# Fitting a minibinder to a nuclear transport factor 2 family protein

How does a small protein hold on to a surface that mixes oily, polar and charged side chains? Covering hydrocarbon usually pays, but a polar group stripped of water needs a new partner. That is the problem posed by this site on a nuclear transport factor 2 family protein from Micrococcales. Every structure and binding outcome here is computed, and none comes from an experiment.

Target sequence: MTTAQRAVPGGTFAGQYHCCMDRAARIARFIDRQYVSDEGDVRQNVESLFAADLVYHTGEQTLSREDLVVIGTTVRATPQRSRYIEARDFEQQGDVVRWRLSAHLPATDSEDEDLHQESVVTALFGPDEKVIRVWSTPAA

Starting minibinder, 67 residues: QEKIAKNLAAAFPSPEAYRFALAFLRRLKEEGRLEALEKMSFREQLRAFAEDLLEQLEEERRERERQ

Each mutant is built on the current lead, the best design so far, and compared with it.

## 1. R43G

Binder Arg43, in helix 4, forms a salt bridge with target Asp67. Does R43G make the association less stable?

Prediction: Yes, it becomes less stable, and Arg43 stays.

The mutant has no reliable placement on the target. Glycine removes the positive charge and tends to loosen helices, and either effect could contribute.

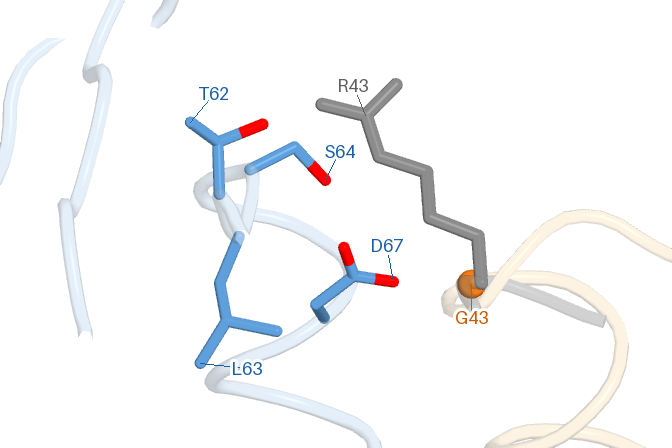
R43G near target Leu63, Ser64 and Asp67, with the old side chain gray, the new residue orange and the target's residues blue. Each close-up shows one of several predicted models, with close polar atoms joined by dashes; the text counts only contacts that most of the models share.

## 2. N7R, L53Y and L54I

Binder Asn7 grazes target Gln61, binder Leu53 rests on target Thr74, and binder Leu54 only skims target Thr73, Thr74 and Ala77. Do N7R, L53Y and L54I together compromise recognition?

Prediction: No, recognition improves greatly, and this mutant becomes the current lead.

Arg7 now lies against target Gln61, Tyr53 keeps the contact with target Thr74, and Ile54 settles onto the residues that leucine skimmed. Closer packing plausibly explains the gain, though this comparison cannot divide the credit.

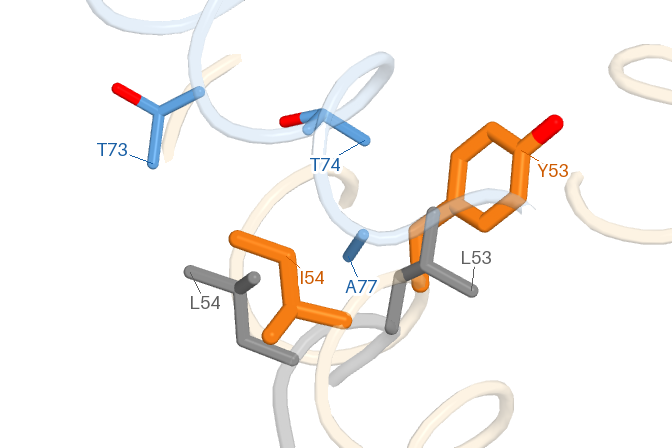
L54I and L53Y beside target Thr73, Thr74 and Ala77.

## 3. A11V

Binder Ala11, in helix 1, just reaches target Thr58, Leu63 and Ile71. If the current lead acquires A11V, which way does binding move?

Prediction: Most likely far downward, so alanine stays.

Valine does press against target Leu63 and Ile71, so added contact is no guarantee of improvement. Its branched side chain may crowd this spot or suit the helix less well.

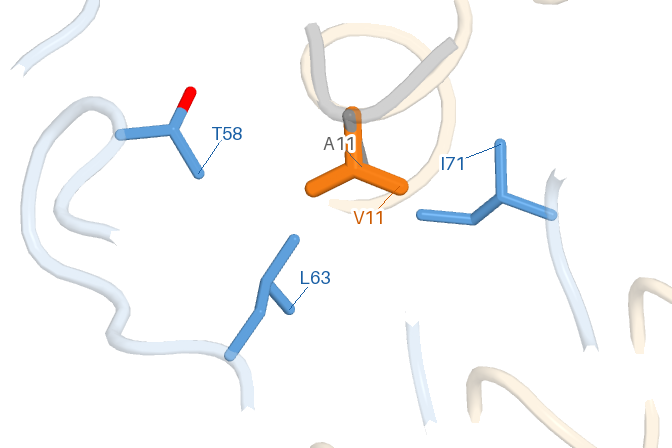
A11V among target Thr58, Leu63 and Ile71.

## 4. F12L, L46I and L57F

Binder Phe12, in a loop, covers target Ile71 and Thr74 and makes a backbone hydrogen bond to target Gln117. In helix 4, binder Leu46 meets target Asp67 and Ile71, and binder Leu57 meets target Ala77 and Thr78. Is a mutant with F12L, L46I and L57F worth making for tighter binding?

Prediction: No, it probably binds far worse, and it is set aside.

No dependable bound arrangement emerges. Reshaping two side chains that share target Ile71 may spoil the fit, but the effect of each mutation is unresolved.

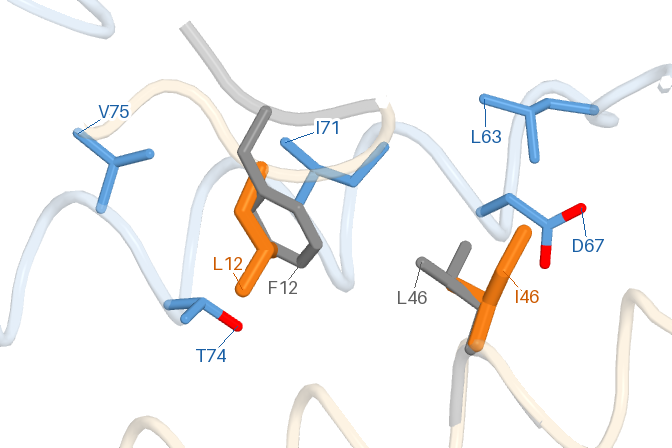
F12L and L46I laid onto the earlier design's pose, near target Asp67, Ile71 and Thr74.

## 5. R7I

Binder Arg7, in helix 1, lies against target Gln61. Does binding survive R7I intact?

Prediction: No, it weakens sharply, and Arg7 is kept.

Isoleucine still touches target Gln61, but elsewhere binder Leu46 loses target Ile71. A long, flexible side chain with a polar tip may suit glutamine better than a branched hydrocarbon, and the distant loss suggests a shift in how the binder sits.

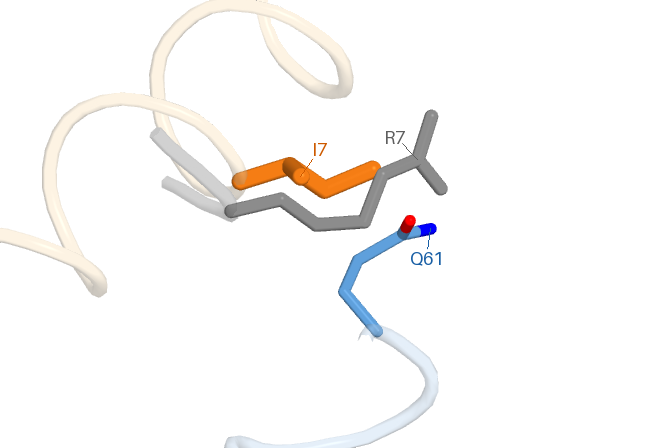
R7I next to target Gln61.

## 6. F12H

Recall that binder Phe12 covers target Ile71 and Thr74. Does F12H destabilize the complex?

Prediction: Yes, the complex becomes much less stable, so phenylalanine remains.

Where this mutant sits is uncertain. Histidine keeps a flat ring but is smaller and more polar, which probably makes it a poor partner for the hydrocarbon of target Ile71.

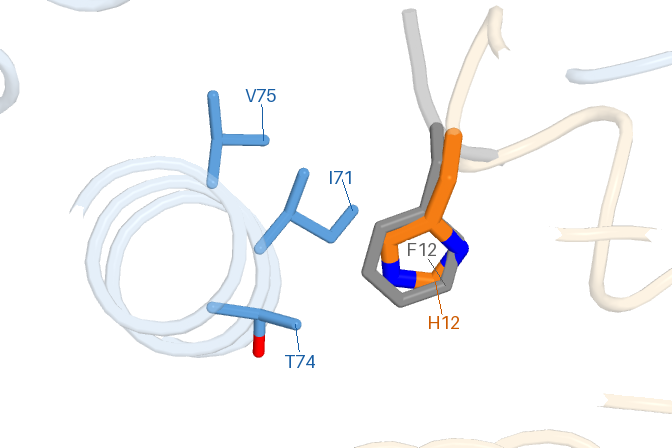
F12H superimposed on the earlier design's pose, with target Ile71, Thr74 and Val75.

## 7. S14L

Binder Ser14, in the same loop, makes a backbone hydrogen bond to target Gln117. Does S14L compromise recognition of the target?

Prediction: No, recognition improves, and S14L joins the current lead.

In place of that bond, leucine nestles against target Val75, Thr78 and Arg83. Binder Arg43 also adds packing to its salt bridge with target Asp67. The likely benefit is that leucine covers nonpolar surface beyond serine's reach, since even threonine and arginine offer carbon atoms to lean on.

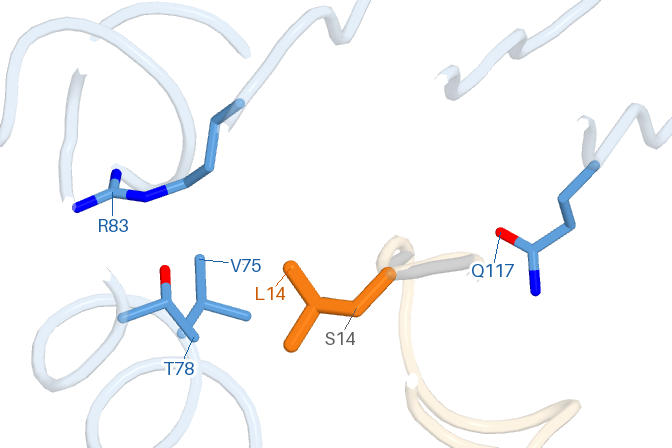
S14L with target Val75, Thr78, Arg83 and Gln117.

## 8. L14M, P15D and L46K

Binder Leu14 touches target Val75, Thr78 and Arg83, and binder Leu46 touches target Asp67 and Ile71. Binder Pro15, opening helix 2, fits against target Ala103, His104, Leu105, Leu115 and Gln117. Where would L14M, P15D and L46K together take binding?

Prediction: Steeply downward, most likely, and none is carried forward.

The new contacts cannot be assigned with confidence. Putting charges at two largely nonpolar contacts could be costly, although methionine may contribute too.

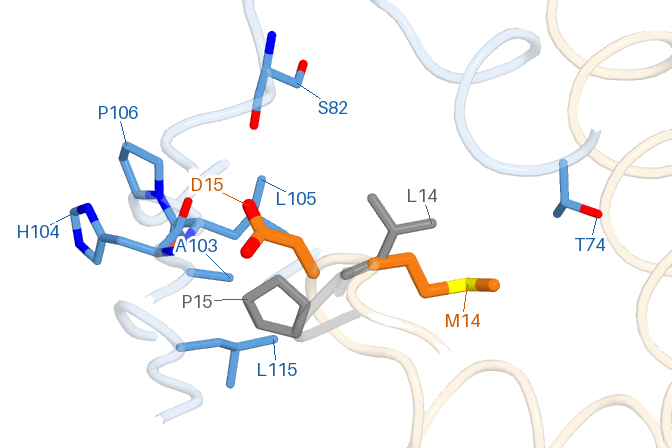
P15D and L14M laid onto the earlier design's pose, near target Thr74, Ala103, His104, Leu105 and Leu115.

## 9. R19Y, R43D and L57T

Binder Arg19 and Arg43 form salt bridges with target Glu111 and Asp67, respectively, while binder Leu57 rests on target Ala77 and Thr78. If we want tighter binding, is the combination of R19Y, R43D and L57T worth synthesizing?

Prediction: No, it probably binds much more weakly, and the current lead stands.

No trustworthy pose is found. A reasonable inference is that losing both positive charges, and facing target Asp67 with another carboxylate, undoes the electrostatic match.

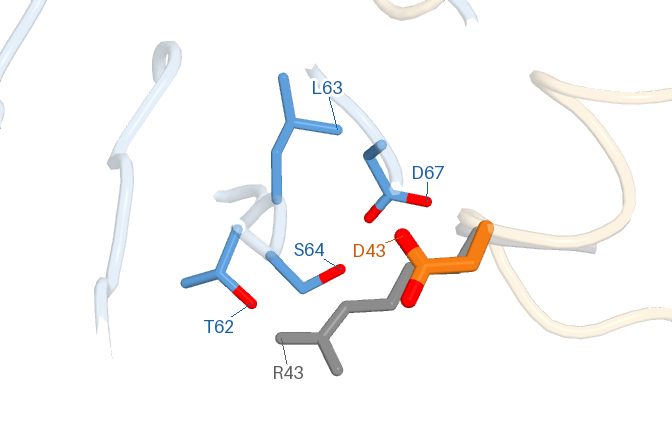
R43D superimposed on the earlier design's pose, near target Leu63, Ser64 and Asp67.

## 10. A10Y, F42K and R47G

Binder Ala10 brushes target Thr58, and binder Phe42 lies on target Gln61 and Leu63. Binder Arg47 forms a salt bridge with target Asp67 and leans on target Val70. Does binding come through A10Y, F42K and R47G intact?

Prediction: No, it weakens greatly, so all three are dropped.

The bound geometry is uncertain. Added bulk, a charge in place of a ring and a missing salt bridge are all possible causes, and we cannot separate them.

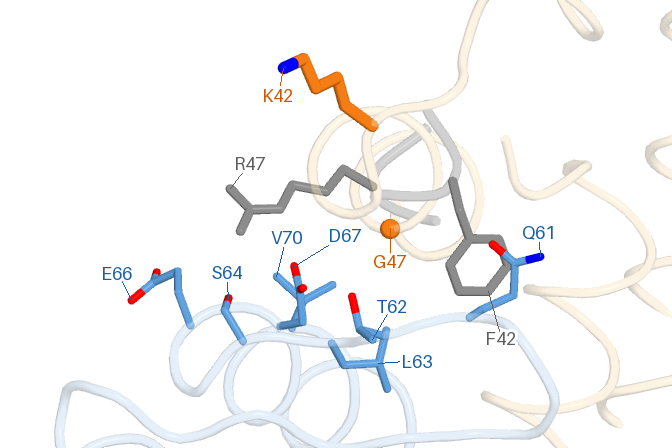
F42K and R47G laid onto the earlier design's pose, with target Gln61, Leu63, Asp67 and Val70.

## 11. P15W

Binder Pro15 sits on the target's strands, at Ala103, His104, Leu105, Leu115 and Gln117. Does P15W make the association less stable?

Prediction: Yes, far less stable, and proline is retained.

Tryptophan contacts target Ser82, Arg83, Tyr84 and Leu105, and the residue hydrogen-bonds to the backbone of the first two. Binder Tyr53 gains a hydrogen bond to target Thr78. However, binder Phe12 loses its bond to target Gln117, and binder Pro13 and Glu16 leave target Tyr35 and Leu105, respectively. The large ring seems to displace the loop, costing more than its new contacts return.

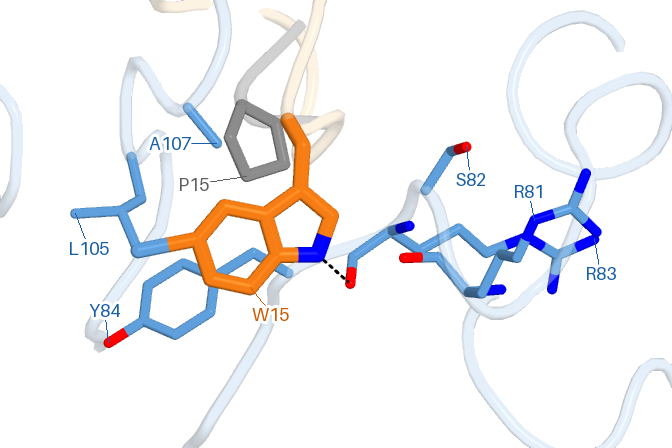
P15W with the old binder laid onto the new pose, near target Ser82, Arg83, Tyr84 and Leu105.

## 12. L57I

Binder Leu57, late in helix 4, contacts target Ala77 and Thr78. Does recognition suffer with L57I?

Prediction: No, it is essentially unaffected, and the current lead keeps leucine.

Isoleucine touches target Pro79 instead, apparently trading one modest nonpolar contact for another of similar value.

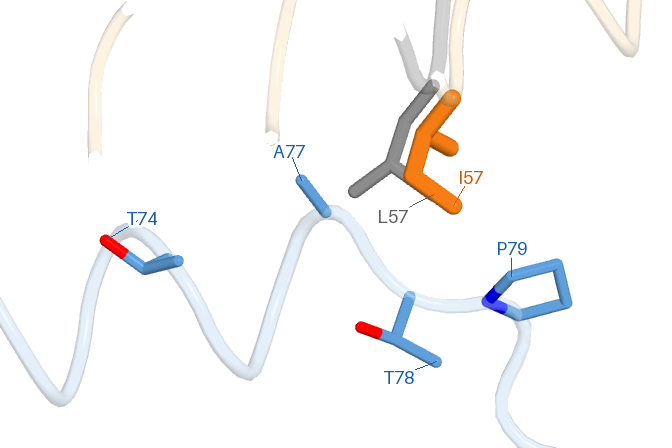
L57I beside target Ala77, Thr78 and Pro79.

## 13. P13M

Binder Pro13, in the loop, tucks against target Tyr35, Val75 and Ile85. Suppose the current lead acquires P13M: which way does binding go?

Prediction: Most likely down, by a wide margin, so Pro13 stays.

Methionine keeps target Tyr35 but exchanges the other two for target Leu101. Binder Phe12 loses its bond to target Gln117. In helix 4, binder Leu46 trades target Asp67 for Val70, binder Ile54 leaves target Thr74, and binder Tyr53 gains a hydrogen bond to target Thr78. Such widespread changes suggest that proline's rigid ring helps position the whole binder.

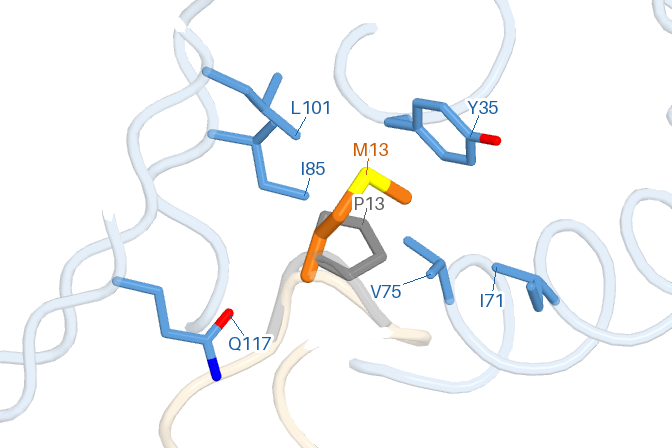
P13M among target Tyr35, Val75, Ile85 and Leu101.

## 14. L14P, F42W and A50R

Binder Leu14 meets target Val75, Thr78 and Arg83, binder Phe42 meets target Gln61 and Leu63, and binder Ala50 scarcely reaches target Val70 and Thr74. Would a mutant with L14P, F42W and A50R repay synthesis with tighter binding?

Prediction: No, it probably binds far worse, and it is not kept.

It cannot be placed reliably. Proline may distort the loop, and the two larger side chains may push helix 4 off the target, but no one mutation can be blamed.

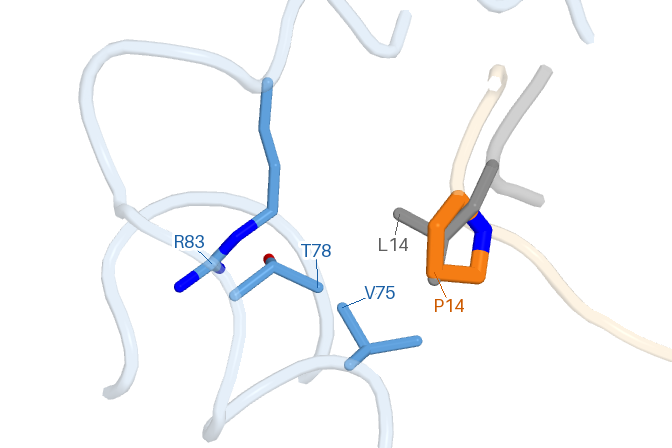
L14P superimposed on the earlier design's pose, with target Val75, Thr78 and Arg83.

## 15. F12W

Binder Phe12 lies over target Ile71 and Thr74, with a backbone hydrogen bond to target Gln117. Does binding survive F12W intact?

Prediction: No, it weakens severely, and phenylalanine stays.

Tryptophan preserves those contacts, while binder Ile54 loses target Ala77 and binder Tyr53 gains a hydrogen bond to target Thr78. These changes hardly explain so large a drop. Taken with histidine's result, it suggests that both ring size and polarity matter here.

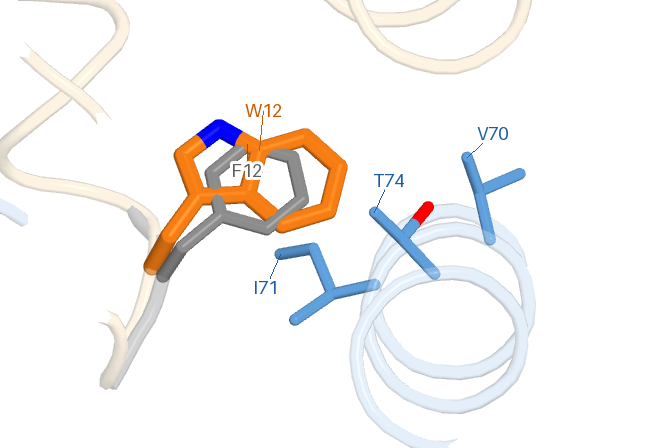
F12W against target Val70, Ile71 and Thr74.

## 16. L57V

Binder Leu57 rests on target Ala77 and Thr78. Does L57V make the complex less stable?

Prediction: No, stability is about the same, and the current lead is unchanged.

The shorter valine only grazes target Ala77, Thr78 and Pro79, and binder Leu14 loses target Arg83. As with isoleucine, the exact packing at position 57 appears to matter little.

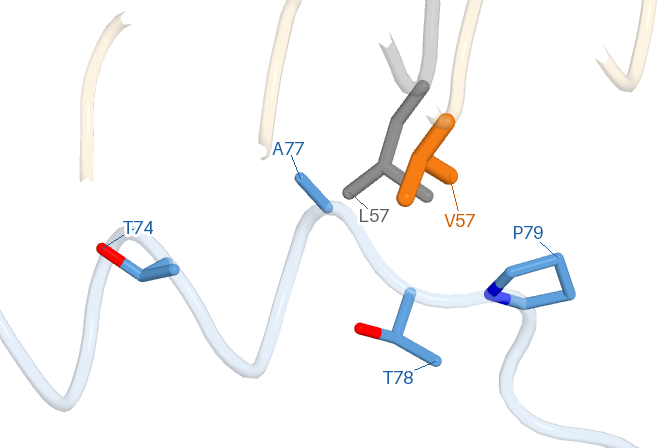
L57V near target Ala77, Thr78 and Pro79.

## What this target wants

The best design overall carries N7R, S14L, L53Y and L54I. Its interface is modelled with confidence, and it is predicted to bind far better than the starting design.

Final sequence: QEKIAKRLAAAFPLPEAYRFALAFLRRLKEEGRLEALEKMSFREQLRAFAEDYIEQLEEERRERERQ

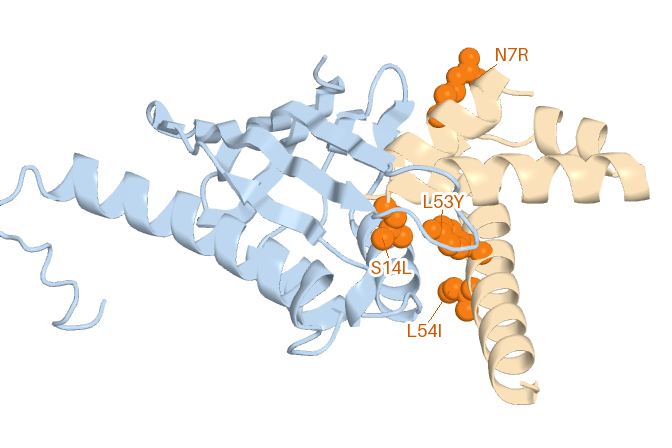
The whole final complex, with the target pale blue, the binder pale orange and side chains that differ from the start as orange spheres.

The predictions favor a closely fitted nonpolar segment in the binder: Phe12 over target Ile71 and Thr74, Pro13 against target Tyr35, Leu14 on target Val75, and compact Pro15 on the target's strands. In binder helix 1, they favor arginine at position 7 and a small alanine at 11.

Along binder helix 4, they favor Arg43 opposite target Asp67. Binder Arg47 shares that partner, while binder Phe42, Leu46, Tyr53 and Ile54 supply packing, though these five are tested only in combinations. Position 57 accepts leucine, isoleucine or valine.

The predictions disfavor histidine or tryptophan at binder position 12, larger replacements for either proline, branched hydrocarbons at 7 or 11, and removing the positive charge at 43. Less certainly, they also warn against putting charges into nonpolar contacts.